# Tuning a minibinder against a glutamine amidotransferase domain

The target is a glutamine amidotransferase domain-containing protein from Hyphomicrobiales, possibly just one domain of the full protein. The site combines loops and helices and is rich in aromatic side chains, with several charged ones among them.

Target sequence: MYIQENSGPNPVIAAIDAGFYFHHQSLREEPTAHFFDHIVYIRDVPLTDLTQFDTVIIPCRTNAFQLAPLSQQFVAYMKAGGRLVVMGETFPDRWLPDVNFTGMDTNFWWWLEAGADLGVQIVDKAHPMAAHVSKEAATWHLHGTLDPLNDNQKSLIATKDGGCLMFEDVTSYAPGRLVVTTLDPFFHHGSHFMPTTTVFLEAFLTWLSSDIPQQHG

The starting design is a 71-residue minibinder that meets this site with helices 1 and 3.

Starting sequence: MSKLEKLKKIIKKLKDVAFDPNYSDEEIEEVLKEAKSFLKEADKYGIPKMLQISLEQEIEYTEFVREERKR

Modelled complex:
């Protein structure tokens, strides 16, 4: 069992809503709506002081062309102490510094093959997220990896060949931090598709709710 | 080409037009038309129901992006 040392109040979590039906479902309906203290429509982000939030989540499939004009605001948010969480299929290599992305062909039929195993691994067993998320819950379609990583980007979830599916960076934007993943549980949960993604999403959000220094004032 | 490989190619085309702002509305509409035509026949092709739902979701995503480009 991993013991959390954070004794402060729960972090204030905001999620960006780009108007997709699966954003509505994942952000505004239970069982997941209770994780989000604020929901910010993406076109209001330029007029929003993000530093009031301890965590800002960019949900799955938020379009990169909408995110790119906001890049400097997100970077400033992290440098001011915020935790930015970037979910899958947002192509952060196009709008965040020093993030890479390598696409993969998706095997849509992998679960139909006897003995199939995508080999997804929780690679940092000591990290607090590992107390919440299992490799079984993290295993569904793969869309790409975030390789190569730099020295500050620490892999949390990887493929069997070591390709990074999620990293955390607590250094580049200190006192803030960056979490980036290619996994897209907001899309799949919100679309009522592949039930293991709901298990992952709830576990992941539980981790986020329990593991951040308080930055709001 | 098998129907399953055709499905994979159609989903790739949908993602390509959704994530590249240089595609015209006409090019996006052409891909959407192909995808919707395939979806209409997917039961006949023996496509598993879960993959039919996946295609439907990709179509909806691409339609949403096309409308967002107009704003």
């Amino acid at each position: 069992m991993y013991i959390q040392e954070n004794s402060g109040p729960n972090p204030v979590i905001a999620a960006i809503d780009a108007g997709f039906y699966f954003h509505h479902q994942s952000l505004r309906e239970e069982p997941t709506a209770h994780f989000f203290d604020h929901i910010v429509y993406i076109r209001d982000v330029p007029l929003t002081d993000l530093t009031q939030f301890d965590t800002v989540i960019i949900p799955c499939r938020t379009n990169a062309f909408q995110l790119a004009p906001l890049s400097q605001q997100f970077v400033a948010y992290m440098k001011a102490g915020g935790r930015l969480v970037v979910m899958g299929e947002t192509f952060p290599d196009r709008w965040l510094p020093d993030v890479n992305f390598t696409g993969m062909d998706t095997n849509f039929w992998w679960w139909l093959e006897a003995g199939a195993d995508l080999g997804v691994q929780i690679v940092d067993k000591a990290h607090p997220m590992a107390a919440h998320v299992s490799k079984e819950a993290a295993t569904w379609h793969l869309h790409g990896t975030l390789d190569p990583l730099n020295d500050n980007q620490k892999s949390l979830i990887a493929t069997k060949d070591g390709g990074c599916l999620m990293f955390e960076d607590v250094t580049s934007y200190a006192p803030g931090r960056l979490v980036v993943t290619t996994l897209d549980p907001f899309f799949h949960h919100g679309s009522h598709f592949m039930p293991t993604t709901t298990v992952f999403l709830e576990a992941f959000l539980t981790w986020l709710s329990s593991d951040i220094p308080q930055q709001h004032g | 080409m098998s129907k399953l490989e055709k499905l994979k190619k159609i989903i790739k085309k949908l993602k390509d037009v959704a994530f590249d702002p240089n595609y015209s509305d006409e090019e996006i509409e052409e891909v959407l038309k192909e995808a919707k035509s395939f979806l209409k026949e997917a039961d006949k092709y023996g496509i598993p129901k879960m993959l039919q739902i996946s295609l439907e979701q990709e179509i909806e995503y691409t339609e949403f992006v096309r409308e967002e480009r107009k704003r």

All structures and effects on binding here are computed, not measured. Each step makes one or more swaps in the incumbent, the best design so far, and is compared with it.

## The middle of helix 3

Step 1 is Y61Q, which is expected to leave affinity about the same. The binder's Tyr61 lies against target Phe20, Phe22 and Arg61, and hydrogen bonds to the Arg61 backbone. Glutamine keeps those neighbours and also hydrogen bonds to Arg61, which may be why the ring can be spared. The incumbent stays.

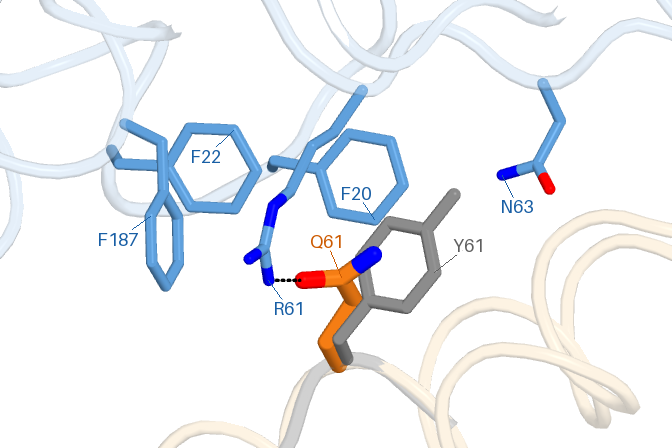
Y61Q beside target Phe20, Phe22 and Arg61, with the old side chain gray, the new one orange and target residues blue. The close-ups each come from a single predicted structure, whose polar contacts are dashed; some don't hold up in repeat predictions, and the text doesn't count them.

Step 2, E58I, is expected to give a weaker binder. The binder's Glu58 forms a salt bridge with target Arg61, which isoleucine cannot do. The variant has no reliable placement on the target, so blaming the lost charge pair is an inference. Glu58 stays.

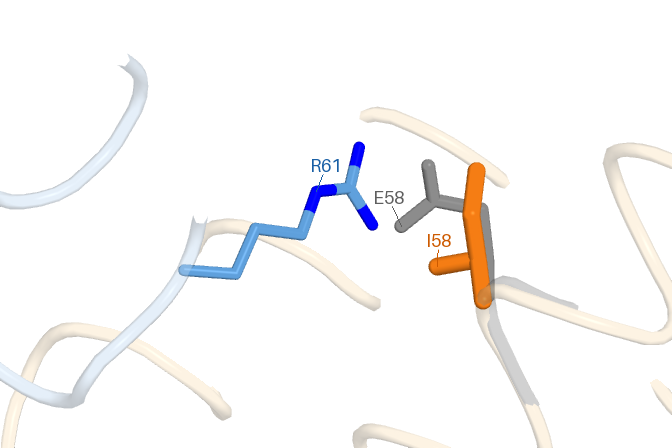
E58I near target Arg61, with the variant laid onto the earlier design's pose.

In step 3, M50L makes no appreciable difference to predicted affinity. Methionine and leucine both rest against target Phe193 from helix 3, so either greasy side chain seems adequate. The swap is not kept.

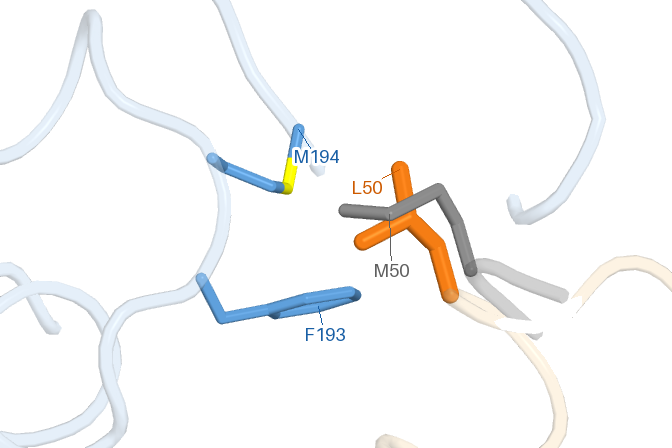
M50L next to target Phe193 and Met194.

## The target's Trp109 loop and the contacts along helix 1

Step 4 tries L7I, which is expected to reduce affinity. Leu7, on helix 1, leans on target Trp109, and with isoleucine the binder's placement becomes uncertain. Branching closer to the backbone may suit the helix or the tryptophan less well. Leucine stays.

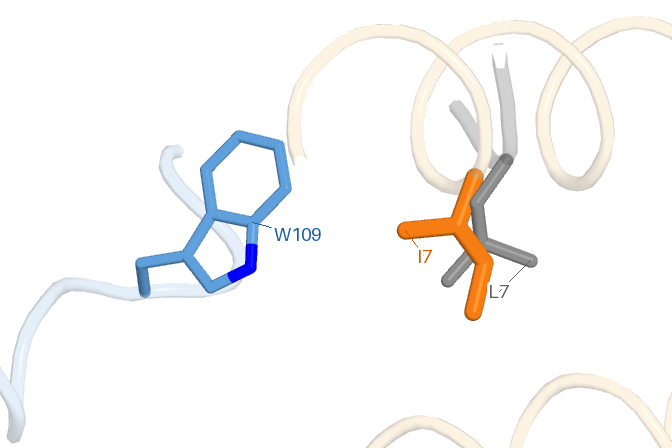
L7I beside target Trp109.

Step 5 combines L4K/F19E, and expected affinity is essentially unchanged. On helix 1, Leu4 touches target Trp109, whereas Lys4 finds no lasting partner. Phe19 lies against target Phe91, but the binder shifts, and Glu19 instead makes a salt bridge to target Arg61, hydrogen bonds to His141 and touches Phe187, at the price of nearing the like-charged Asp184. Helix 3 loses some contacts, so gains and losses may cancel. Neither swap is kept.

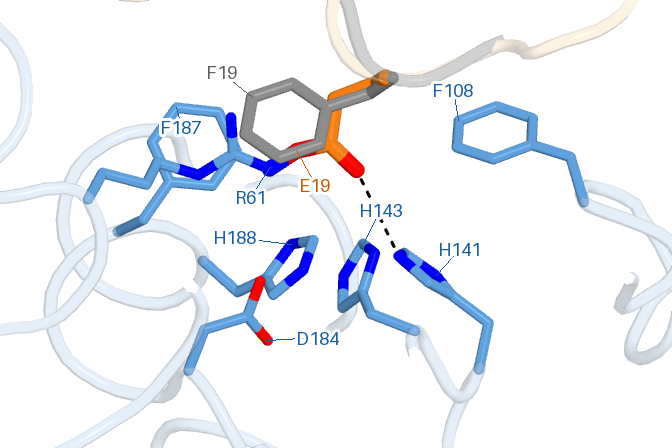
F19E among target Arg61, His141, Asp184 and Phe187, with the old binder laid onto the new pose.

With L51Q/E58Q in step 6, the design is expected to be a weaker binder. These helix 3 swaps remove a leucine nestled among target Phe108, Trp109 and Trp111, and the charge that pairs with target Arg61. The resulting pose is too uncertain to read. The loss echoes E58I, but either swap could be responsible, and both are dropped.

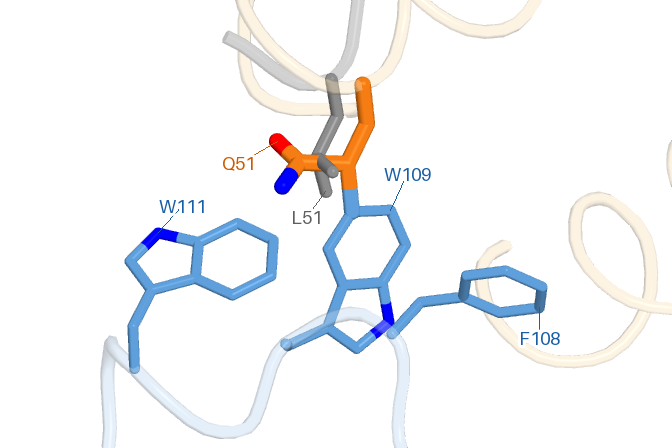
L51Q by target Phe108, Trp109 and Trp111.

## Helix 3 from target Phe20 to Phe193

Step 7, F64Y, is expected to bind about as well as the incumbent. Both rings cover target Gly19 and Phe20, where glycine's lack of a side chain lets a flat ring approach closely. The new hydroxyl hydrogen bonds to the backbone of target Ala18, while binder Tyr61 loses target Phe22. With no net gain, Phe64 stays.

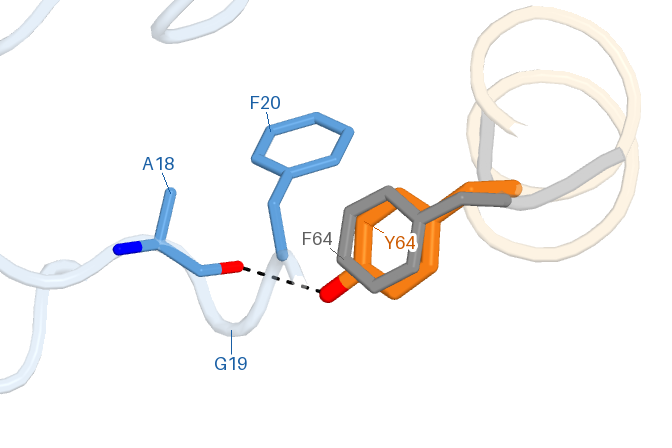
F64Y over target Ala18, Gly19 and Phe20.

Step 8 brings L51K/Q57K, expected to enhance affinity greatly. Lys51 retains leucine's contacts with target Phe108 and Trp109 but gives up Trp111. Lys57 keeps glutamine's contacts with target Phe187 and Ser191, including the hydrogen bond to the serine's backbone, and adds Phe193. Binder Tyr61 also gains a hydrogen bond to target Asn63.

Lysine can suit aromatic surfaces, laying its carbon chain along a ring while its charge stays near water. That may help here, though neither swap can be credited alone. The pair becomes the incumbent.

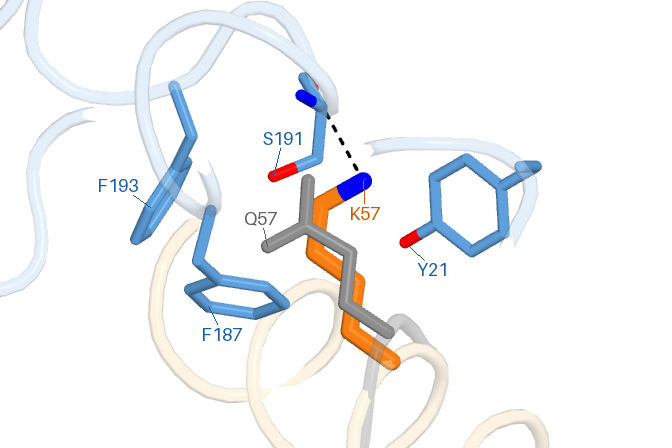
Q57K against target Phe187, Ser191 and Phe193.

## The target's Phe91 and Phe65 region and other hydrophobic contacts

In step 9, F19D/K57M is expected to make a much weaker binder. The incumbent's Phe19 touches target Phe91, and its backbone hydrogen bonds to Arg94. Aspartate removes that ring, while methionine removes the charge beside target Phe187 and Phe193. No dependable pose emerges to show which matters more, and both are discarded.

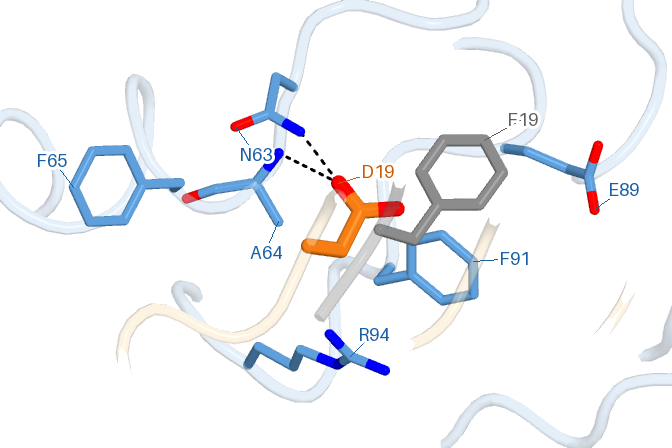
F19D near target Glu89, Phe91 and Arg94.

Step 10, F19R/E60A, is expected to reduce affinity sharply. Arg19 still reaches target Phe91 but lacks the backbone hydrogen bond to Arg94. On helix 3, Glu60 only grazes target Tyr21, and Ala60 merely brushes Phe20. Binder contacts with target Asn63, Phe193 and Phe20 also vanish elsewhere, suggesting a generally looser fit that cannot be pinned on one swap. The incumbent stands.

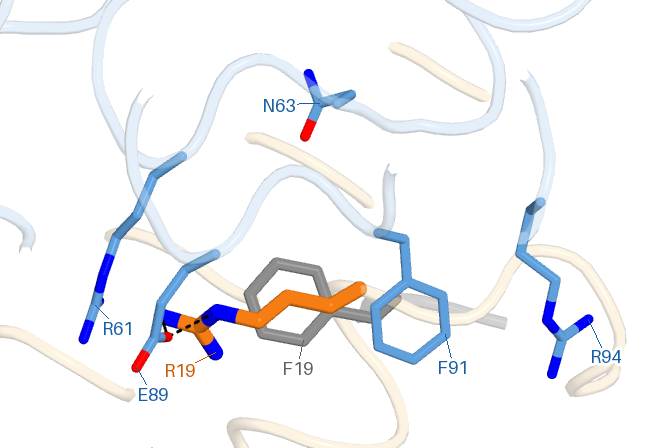
F19R near target Arg61, Phe91 and Arg94.

For I11F/R69V in step 11, the expectation is a much weaker binder. Phe11 on helix 1 touches target Phe108, as isoleucine does. Val69 on helix 3 keeps arginine's contact with target Phe65 and adds Asn63 and Gln66. However, the salt bridge from binder Glu68 to target Arg43 disappears, which may contribute to the drop. Neither swap is kept.

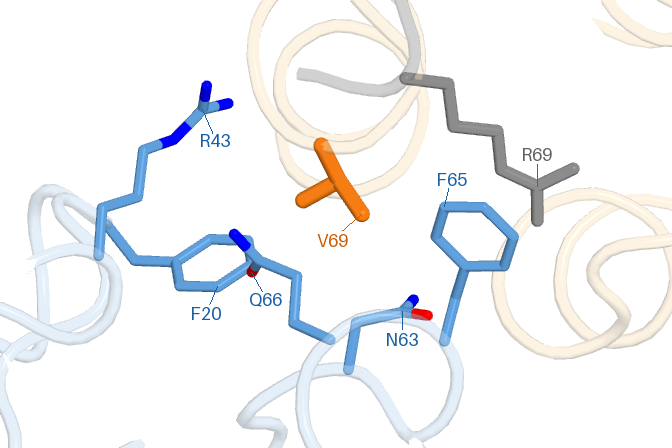
R69V beside target Asn63, Phe65 and Gln66.

Step 12 makes F64H, which is expected to reduce affinity substantially. Histidine covers target Gly19 and Phe20 as phenylalanine does, and binder Met50 loses target Trp109, which hardly explains so large a change. Since tyrosine is tolerated, the smaller, more polar ring may be the problem. Phe64 remains.

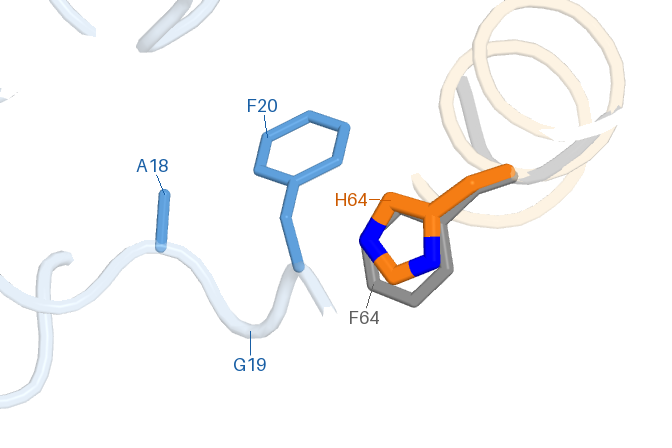
F64H over target Gly19 and Phe20.

## Around target Trp109 and Phe187

Step 13 is L4E, expected to yield a weaker binder. Neither the incumbent's Leu4 nor the glutamate holds a consistent target contact. Binder Leu7, Lys8 and Ile11 gain target Trp109, while Met50 loses it. The contacts do not explain the result, and the swap is dropped.

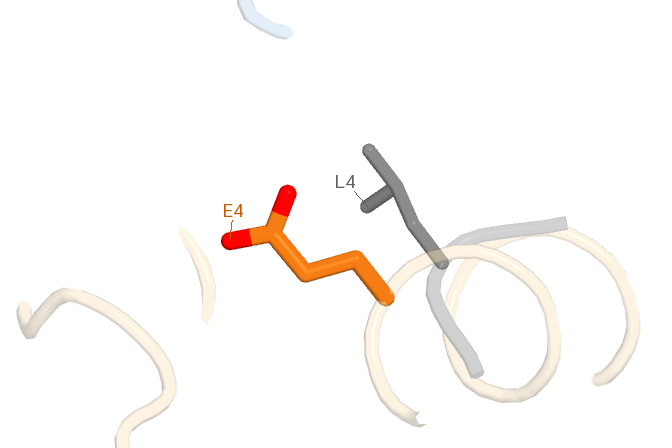
L4E, with no target residue close enough to be drawn.

In step 14, K57P is expected to enhance affinity. Proline keeps target Phe187 and Ser191 but gives up lysine's contact with Phe193 and its hydrogen bond to the Ser191 backbone. Meanwhile, binder Leu4, Leu7 and Lys8 settle against target Trp109, and Met50 leaves Trp109 and Phe193.

Proline usually strains a helix, but its compact ring may fit this spot or subtly reseat the binder. Similar Trp109 gains accompany L4E, so they are not a sufficient explanation. Pro57 joins Lys51 in the incumbent.

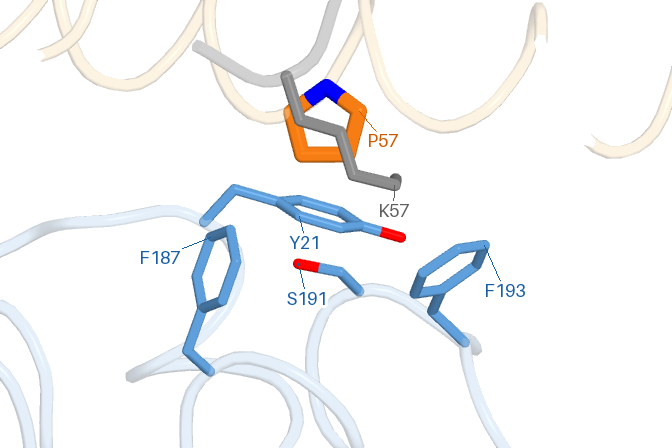
K57P beside target Phe187, Ser191 and Phe193.

## Target residues 19 to 21 and the charged contacts

With F64L in step 15, a weaker binder is expected. Leucine keeps target Phe20 but trades Gly19 for Tyr21, and binder Pro57 loses target Ser191. Taken with the tyrosine and histidine results, this suggests that the patch prefers a broad, flat, mostly nonpolar ring. Phenylalanine is retained.

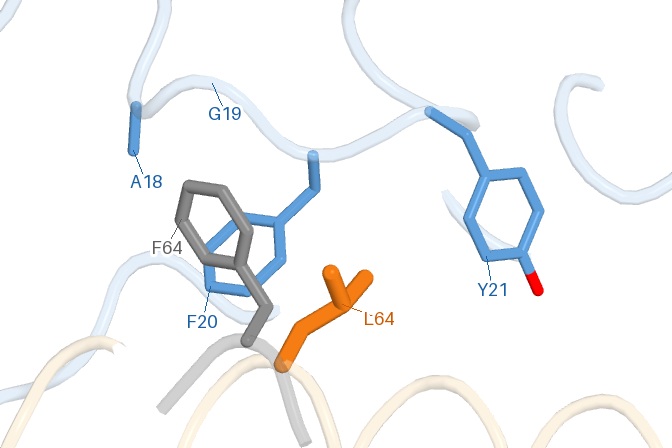
F64L near target Gly19, Phe20 and Tyr21.

Step 16, K15R, leaves expected affinity about where it is. On helix 1, either side chain forms a salt bridge with target Glu89 while sitting near the like-charged Arg61, so the electrostatics change little. Binder Lys12 picks up target Phe108 without evident benefit. The incumbent is unchanged.

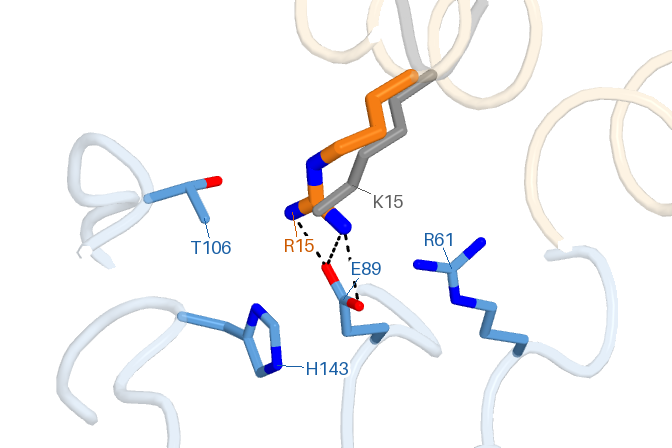
K15R near target Arg61 and Glu89.

Step 17 pairs I11T/R71E and is expected to reduce affinity greatly. Thr11 still touches target Phe108, with less nonpolar surface than isoleucine. At the binder's tail, Arg71 hydrogen bonds to target Tyr41 and lies against Arg43 despite their shared charge. Glu71 trades these for a salt bridge to Arg43. Binder Lys8 also loses target Phe108, and Ser54 loses its hydrogen bond to target Trp109. The new charge pair does not rescue the combination, which is dropped.

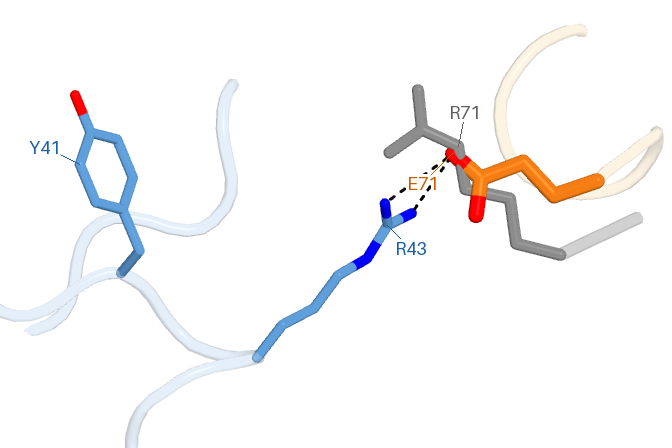
R71E beside target Tyr41 and Arg43.

In step 18, K15R/E60L is expected to be a stronger binder. Arg15 keeps the salt bridge to target Glu89 and adds a hydrogen bond to His143, while binder Lys12 again reaches target Phe108. Leu60 lies against target Tyr21 as glutamate does, but offers the ring a nonpolar partner. Because K15R alone changes little, E60L probably drives the gain, though it may need the arginine. Both are kept.

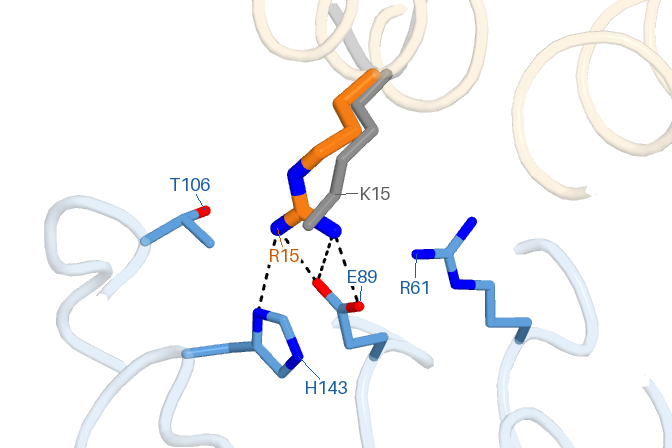
K15R among target Arg61, Glu89 and His143.

## What this target wants from a binder

The best design carries K15R/L51K/Q57P/E60L relative to the start. Its modelled interface is confident, and it is expected to be a much stronger binder.

Final sequence: MSKLEKLKKIIKKLRDVAFDPNYSDEEIEEVLKEAKSFLKEADKYGIPKMKQISLEPEILYTEFVREERKR

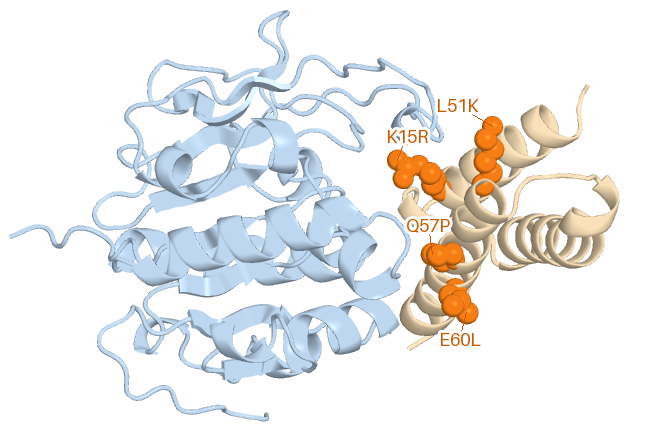
The whole final complex, with the target pale blue, the binder pale orange and side chains that differ from the start as orange spheres.

The predictions favor close cover of the target's aromatic residues. On binder helix 1, that means Leu7 against target Trp109 and probably Ile11 against Phe108 and Phe19 against Phe91, although those two positions change only in paired swaps. On helix 3, they favor phenylalanine or tyrosine at 64 over target Gly19 and Phe20, leucine at 60 against Tyr21, and proline at 57 against Phe187. Lysine suits position 51 beside target Trp109, though it arrives with a second swap.

Among charged contacts, the predictions favor Glu58 opposite target Arg61. The best design also keeps a positive side chain at 15 for target Glu89, Glu68 for Arg43, and Arg71 for Tyr41. Binder positions 50 and 61 tolerate leucine and glutamine, respectively, in the starting design.

The computed results argue against neutralizing binder position 58, or placing isoleucine at 7, glutamate at 4, or histidine or leucine at 64. An added hydrogen bond or salt bridge does not by itself promise better predicted affinity on this largely aromatic site.